The target is a 2Fe-2S ferredoxin from Myxococcia.

Target sequence: MQCCVGTGGFMSWQRIEMAKEGENAAPGPPLAPGEKRAVRVGDQELLVLRLGDEYFAVSNRCTHAAWPLTNEPVDGMEIVCTLHGARFDVRDGCPTGGPASKPLASYPIELRDEQLYVRF

Starting antibody Fv, with VH and VL each numbered sequentially: VH: QVQLVQSGAEVKKPGSSVKVSCKASGGTFSNYRYHWVRQAPGQGLEWMGGILPYPDKIDYNQRFKGRVTITADESTSTAYMELSSLRSEDTAVYYCARFDLDDDDDTSEDYWGQGTLVTVSS VL: DIVMTQTPLSLSVTPGQPASISCRSSQSLEYEGIGSLLHWYLQKPGQSPQLLIYFASNRASGVPDRFSGSGSGTDFTLKISRVEAEDVGVYYCMQMTPSTVTFGQGTKLEIK

A model of the two together, with the target as the first chain:
């Protein structure tokens, strides 16, 4: 089953507001290695992940029952929704196991000058 | 077809432990969350805990205060529940279950094991 | 800890008459973008529980349309428009999150 088509570059890049973890943001790349964070960009609720030195952006909602993925565990390159066990590859949003059959929406993301940009 | 088949009935003395097994068949074991629910005679359903075998996420009902240990063995597609320091009020039918509830699809389903009667008596 | 309270705990109903069962949770079961994480089960005599209603109002496969669920927030209701003999058993509301599952105490339905 082909999972990962139909989200090609339709829109301009938008900067992700990562500010305000505290009063002072530390200098350097956003997110610690292994960290993920829910963000809102326009009307979209995204999960942004840093795995190693790579960044990924997917919809923050499990496609099985719409559970928010914000606090859900990551295992390798997979985000796991623990409500029912649905699993997705964060690189392309494709389901890799459990009850979900539809992919997470996946978005190109780039690091530019220590700021993240996503494309819808 | 998914089936959950449990180990047989057990009679135990107070203070001992019991370990109930739940073998899943007809699907991929490790990618689903399995729950343990008990029912004392004439009483309601009581959740004991659950496990997602991969990445091994386990959640317990705090009422049992660490007396419950839930594990899974992927190689045999089997979940286990062990209840220690047994008391007479632990006499119950113990179920394993898998809840596949989907708000987008007409195919939401539950799977329940047949139940395992554990009797605790002196 | 989420507490689920059902009322009544017992019902005796003349066949053909309606029945209504209430479930109240100690905290909201509303989840943004999802709806209500509240489900109803029926346990017929001598059987394992079976799913009846999911996400407050959706009937599971094979469930007759005389069963309906409603409610939101902390207050939910299961209704049977016309009770039949096969409806006897114990009804449970249930909530489920990644970390907890809670059942109501159960409501026993009998034919009078």
């Amino acid at each position: 089953m082909q999972c990962c088509v139909g989200t090609g570059g339709f829109m301009s890049w938008q900067r992700i507001e990562m500010a305000k973890e505290g009063e002072n943001a530390a200098p350097g790349p956003p997110l610690a290695p292994g960290e993920k964070r829910a963000v809102r960009v326009g009307d979209q609720e995204l999960l942004v992940l840093r795995l190693g030195d790579e960044y990924f952006a997917v919809s923050n909602r499990c496609t099985h029952a719409a559970w928010p993925l914000t606090n859900e565990p990551v295992d390798g390159m997979e985000i796991v929704c623990t409500l029912h066990g649905a699993r997705f590859d964060v690189r392309d949003g494709c389901p890799t196991g459990g009850p979900a059959s539809k992919p997470l929406a996946s978005y190109p993301i780039e690091l530019r000058d220590e700021q993240l940009y996503v494309r819808f | 077809q998914v089936q959950l088949v449990q180990s047989g009935a057990e009679v135990k003395k107070p203070g001992s432990s019991v370990k109930v097994s739940c073998k899943a068949s007809g699907g991929t074991f490790s990618n689903y969350r399995y729950h343990w629910v008990r029912q004392a005679p004439g009483q309601g359903l009581e959740w004991m805990g659950g496990i997602l075998p991969y990445p091994d996420k386990i959640d317990y009902n705090q009422r049992f205060k660490g007396r419950v240990t839930i594990t899974a063995d992927e190689s045999t597609s089997t979940a286990y529940m062990e209840l220690s320091s047994l008391r007479s009020e632990d006499t119950a039918v113990y179920y394993c279950a898998r809840f596949d509830l989907d708000d987008d699809d007409d195919t939401s389903e539950d799977y329940w094991g047949q139940g395992t009667l554990v009797t605790v008596s002196s | 800890d989420i507490v689920m309270t059902q009322t009544p705990l017992s019902l005796s109903v003349t066949p053909g008459q309606p029945a209504s069962i209430s479930c109240r949770s100690s905290q909201s079961l509303e989840y943004e973008g999802i709806g209500s994480l509240l489900h109803w089960y029926l346990q017929k005599p001598g059987q394992s529980p079976q799913l009846l209603i999911y996400f407050a109002s959706n009937r599971a496969s094979g469930v007759p349309d005389r069963f309906s669920g409603s409610g939101s927030g902390t207050d939910f209701t299961l209704k049977i428009s016309r009770v039949e003999a096969e409806d006897v058993g114990v009804y449970y509301c249930m909530q489920m999150t990644p970390s907890t599952v809670t059942f109501g105490q159960g409501t026993k339905l009998e034919i009078k």

All structures and binding outcomes here are computed predictions, not measurements.

## Candidate 1

Q: VH D104 grazes target K102, and VL I34 rests against target A66 and W67. What does VH D104E + VL I34L do?

A: Predicted binding is weaker, so the starting design remains the reference, the best design so far. No reliable pose emerges to explain the loss, and neither replacement can be singled out.

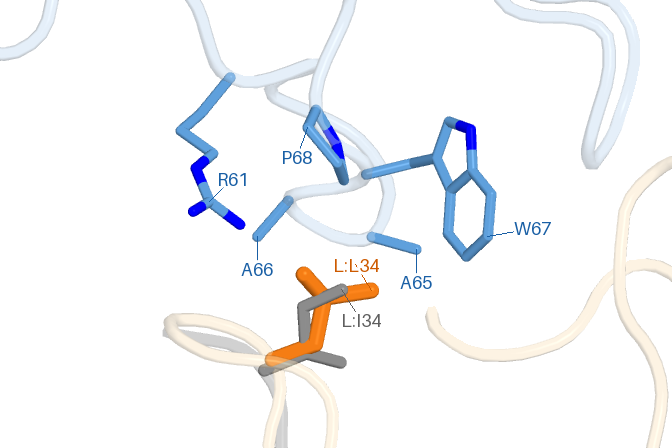
VL I34L near target A66 and W67, with the old side chain gray, the new one orange and target residues blue. These views use one predicted model apiece and draw its polar contacts as dashes; some don't hold up in repeat predictions, and the text doesn't count them.

## Candidate 2

Q: VH D102, in CDR-H3, lies against target H64. How does VH D102S fare?

A: It is expected to help and becomes the reference. Serine keeps the contact and hydrogen-bonds to the H64 backbone, while VH R33 gains contacts with target L83 and H84. A small, neutral side chain probably fits this loop more closely.

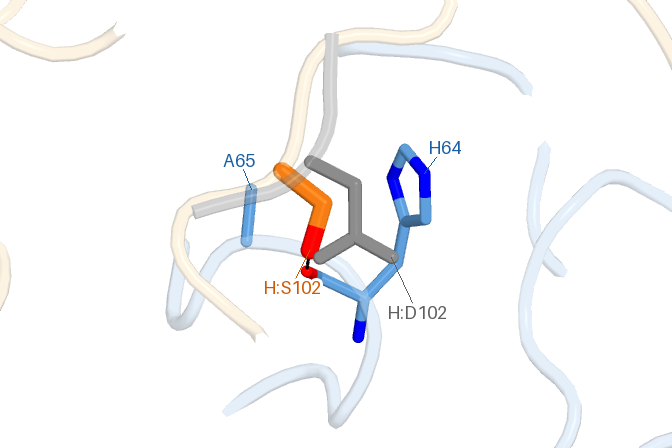
VH D102S beside target H64 and A65.

## Candidate 3

Q: VH L52, in CDR-H2, sits against target T82 and G85. What follows from VH L52R?

A: Predicted binding is far weaker, and leucine stays. The complex cannot be modelled reliably, but a long, charged side chain plausibly fits poorly where leucine lay.

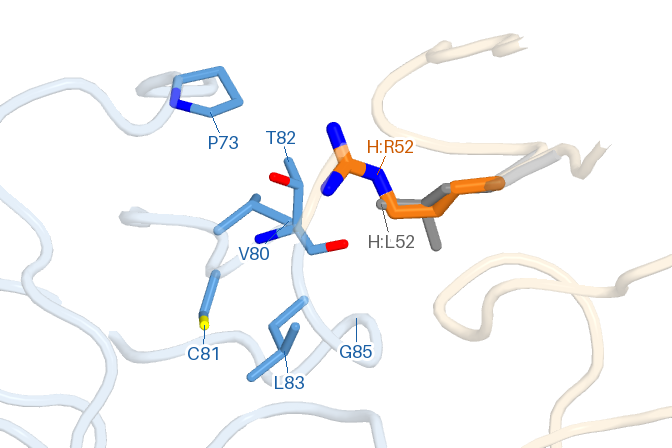
VH L52R overlaid on the reference pose, near target T82 and G85.

## Candidate 4

Q: The backbone of VH F99 hydrogen-bonds to target H84. Does VH F99W change anything?

A: It is predicted to be tolerated, with binding about the same, and the reference stands. Tryptophan only brushes H84, while VL P98 regains a contact with target T82. The larger ring seems to add little.

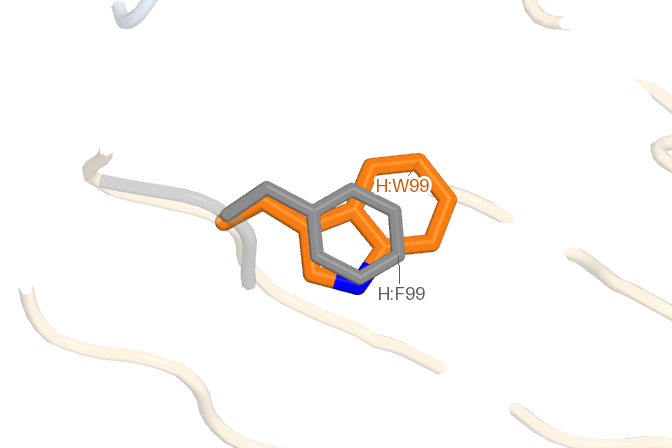
VH F99W, with no target residue near enough to draw.

## Candidate 5

Q: VH D100 touches target P99. What is the effect of VH D100G?

A: The replacement is expected to hurt and is dropped. Glycine makes a backbone hydrogen bond to target H84, but the P99 contact goes, as does the bond from VH R33 to target L83. Removing the side chain may loosen CDR-H3.

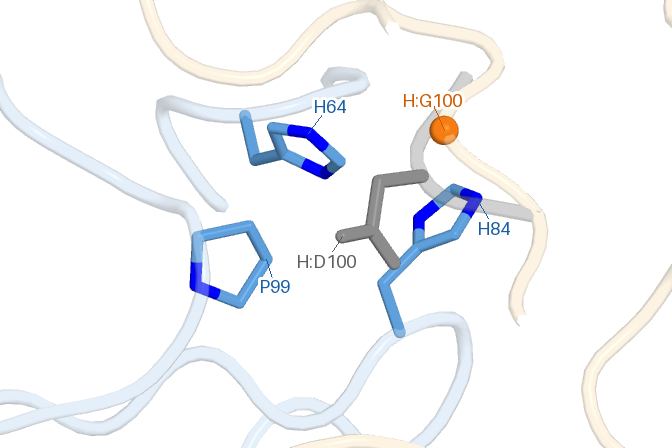
VH D100G among target H64, H84 and P99.

## Candidate 6

Q: VL M96, in CDR-L3, only skims target L83 and H84. What happens with VL M96E?

A: Predicted binding is stronger, making this the new reference. Glutamate settles against both residues and hydrogen-bonds to H84. Its carboxylate likely gives the histidine a better polar partner than methionine does.

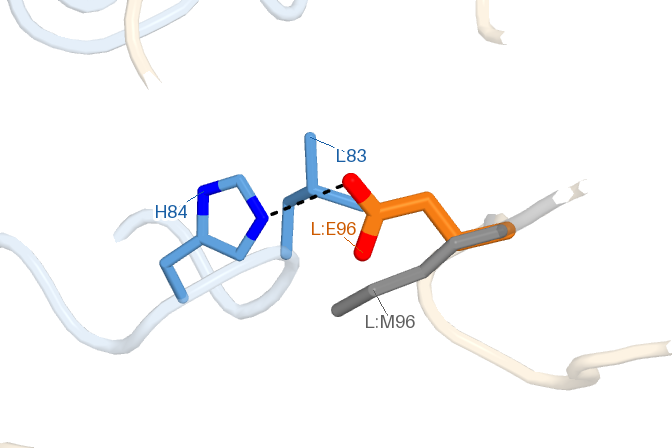
VL M96E beside target L83 and H84.

## Candidate 7

Q: VH D100 now lightly contacts target H64 and P99. How does VH D100V compare?

A: It is predicted to be damaging, so aspartate stays. Valine sits more firmly against P99, which does not explain the loss. Since glycine also fares worse, aspartate may support the loop's shape.

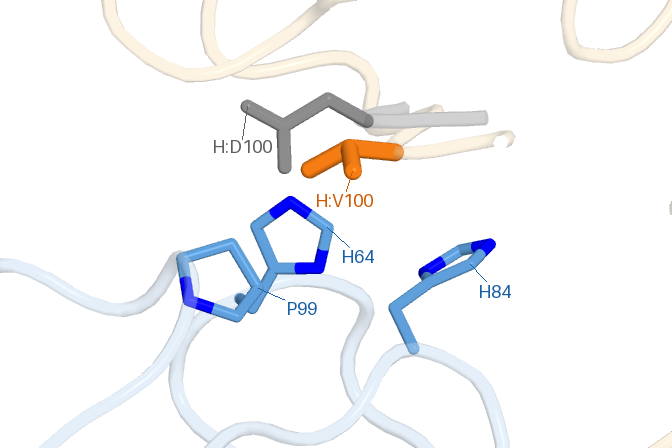
VH D100V near target H64, H84 and P99.

## Candidate 8

Q: VL I34 contacts target A66 and W67, while VL P98 meets target W67, T82 and L83. What about VL I34Y + VL P98L?

A: Predicted binding is much weaker, and neither is kept. Tyrosine contacts target R61 and A66, leucine scarcely reaches W67, and VH R33 and VL E96 lose contacts around target L83. A looser hold on W67 and the L83 loop is the likely cost, though either replacement could be responsible.

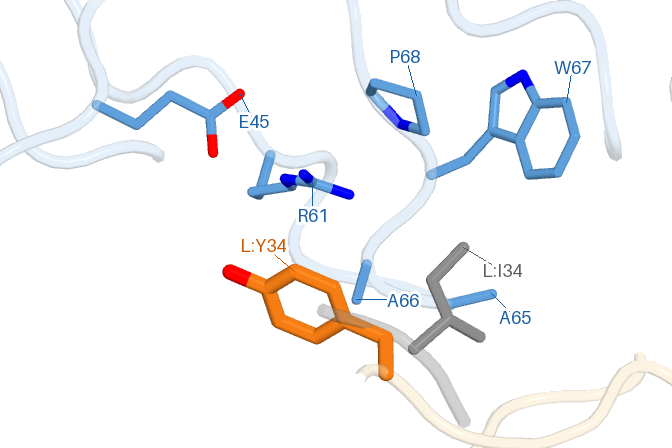
VL I34Y near target R61, A66 and W67.

## Candidate 9

Q: VH D100 brushes target H64 and P99, and VL G33 brushes target R61 and A66. What does VH D100V + VL G33E yield?

A: The pair is expected to hurt, leaving the reference unchanged. Valine's contacts stay light, while glutamate leans on R61. Valine is unfavorable alone and may account for the loss; glutamate's own effect is unclear.

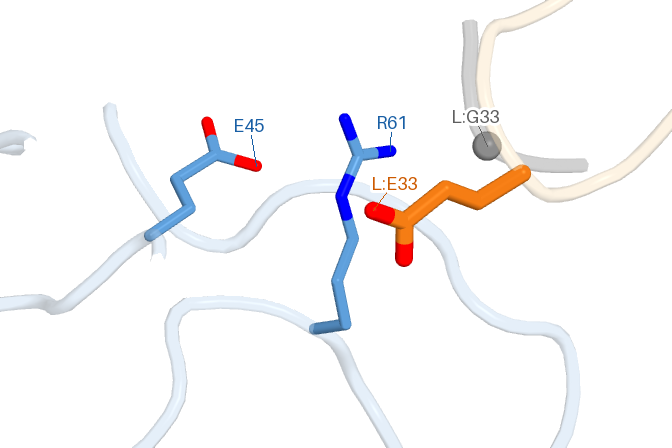
VL G33E beside target E45 and R61.

## Candidate 10

Q: VH S102 rests on target H64. How does VH S102R fare?

A: Predicted binding weakens, so serine is retained. Arginine hardly contacts H64. With serine also ahead of aspartate, this site appears to prefer a small, uncharged residue.

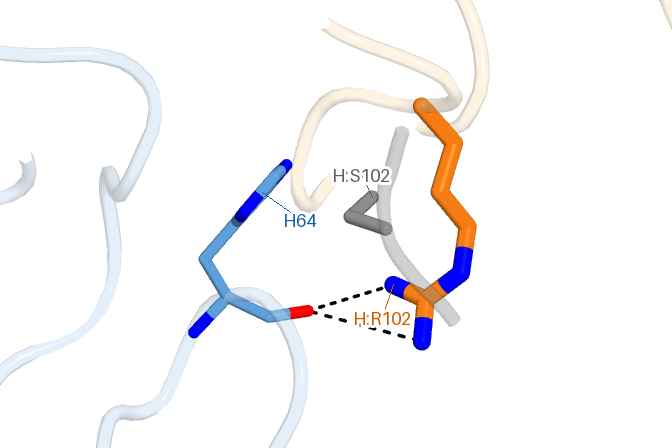
VH S102R near target H64, with the reference binder overlaid on the new pose.

## Candidate 11

Q: VH L101 grazes target H64, A65 and H84, and VL Y31 lies against target W67. What comes of VH L101F + VL Y31E?

A: The combination is predicted to be damaging and is set aside. Phenylalanine contacts H84 and bonds to it through the backbone, while glutamate touches target W67 and P68. VL E96, however, no longer packs against H84. Crowding there, or losing an aromatic partner for W67, could explain the result.

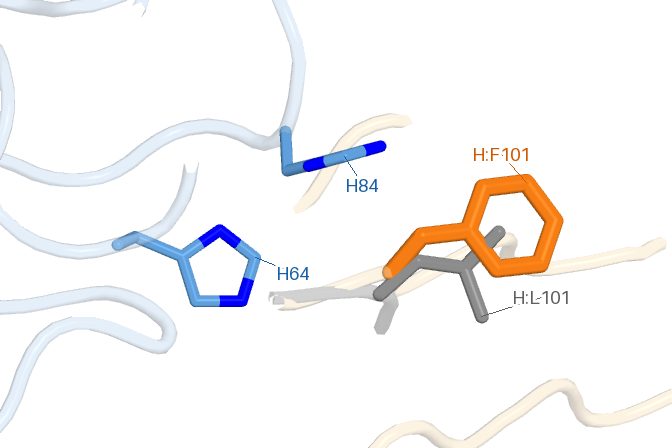
VH L101F beside target H64 and H84.

## Candidate 12

Q: VH Y54 contacts target D75 and R87, hydrogen-bonding to D75, while VH F99 skims target H84. What does VH Y54V + VH F99D do?

A: Predicted binding is weaker, and the reference holds. Valine makes only a backbone hydrogen bond to R87, and aspartate stays in faint contact with H84. Trading a ring for a charge may unsettle CDR-H3, but the two effects cannot be separated.

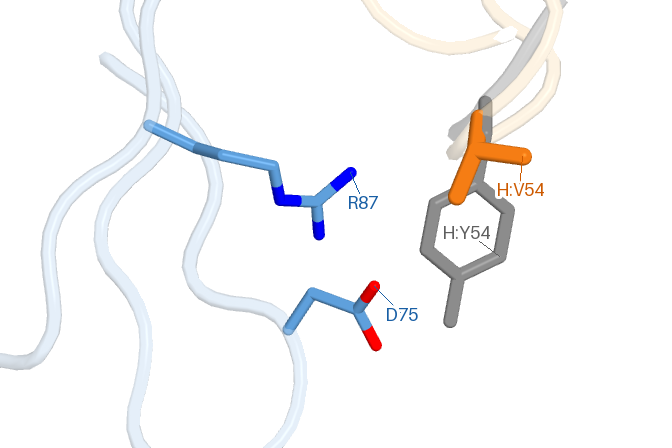
VH Y54V near target D75 and R87.

## Candidate 13

Q: The backbone of VL E32, in CDR-L1, hydrogen-bonds to target R61. What if VL E32R reverses the charge?

A: This is expected to hurt, so glutamate remains. Arginine keeps the bond and forms a salt bridge with target E45, but lies close to target R40 and R61. Repulsion probably outweighs the new attraction.

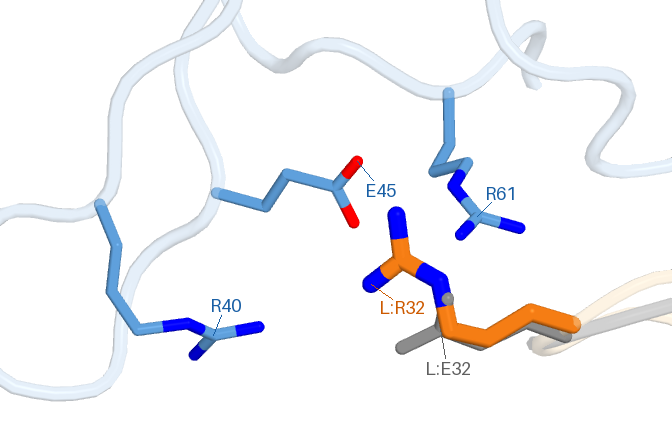
VL E32R among target R40, E45 and R61.

## Candidate 14

Q: VH Y54 engages target D75 and R87, and VH P55 just reaches target P73 and V80. How does VH Y54S + VH P55I compare?

A: The pair is predicted to be advantageous and becomes the reference. Serine gives up D75 but hydrogen-bonds to R87, and isoleucine nestles against P73 and V80. Fuller cover of that nonpolar patch may contribute, though neither replacement is tested alone.

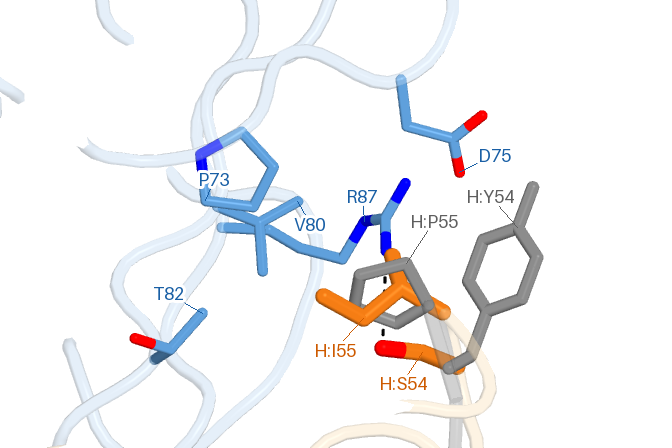
VH Y54S + VH P55I near target P73, D75, V80 and R87.

## What the predictions favor

The best design carries VH Y54S + VH P55I + VH D102S + VL M96E, and its predicted binding is far stronger than the starting design's.

Final sequence: VH: QVQLVQSGAEVKKPGSSVKVSCKASGGTFSNYRYHWVRQAPGQGLEWMGGILPSIDKIDYNQRFKGRVTITADESTSTAYMELSSLRSEDTAVYYCARFDLSDDDDTSEDYWGQGTLVTVSS VL: DIVMTQTPLSLSVTPGQPASISCRSSQSLEYEGIGSLLHWYLQKPGQSPQLLIYFASNRASGVPDRFSGSGSGTDFTLKISRVEAEDVGVYYCMQETPSTVTFGQGTKLEIK

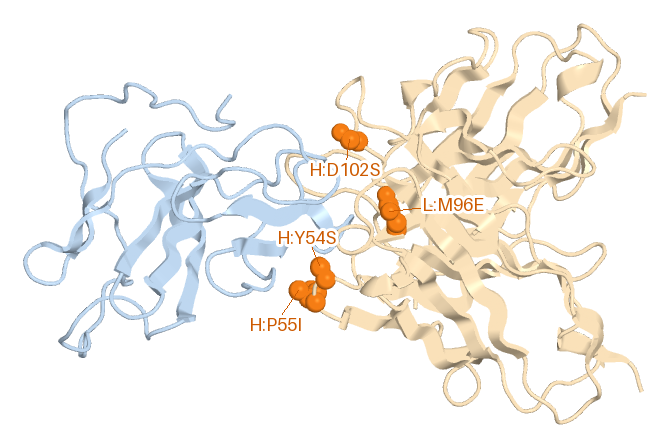
The whole final complex, with the target pale blue, the binder pale orange and changed side chains as orange spheres.

The predictions favor polar partners for the target's histidines: a small serine at VH 102 for H64, and glutamate at VL 96 for H84, alongside VH R33. Nonpolar and aromatic side chains carry much of the remaining interface. VL Y31, I34, L37 and P98 surround target W67, and VH L52 covers target T82 and G85. Serine at VH 54 and isoleucine at VH 55 are favored as a pair, facing target R87 and the P73/V80 patch respectively.

They also favor keeping aspartate at VH 100, while VH 99 accepts phenylalanine or tryptophan. They argue against arginine at VH 52, VH 102 or VL 32 and, less certainly because those replacements come in pairs, against disturbing the residues around target W67.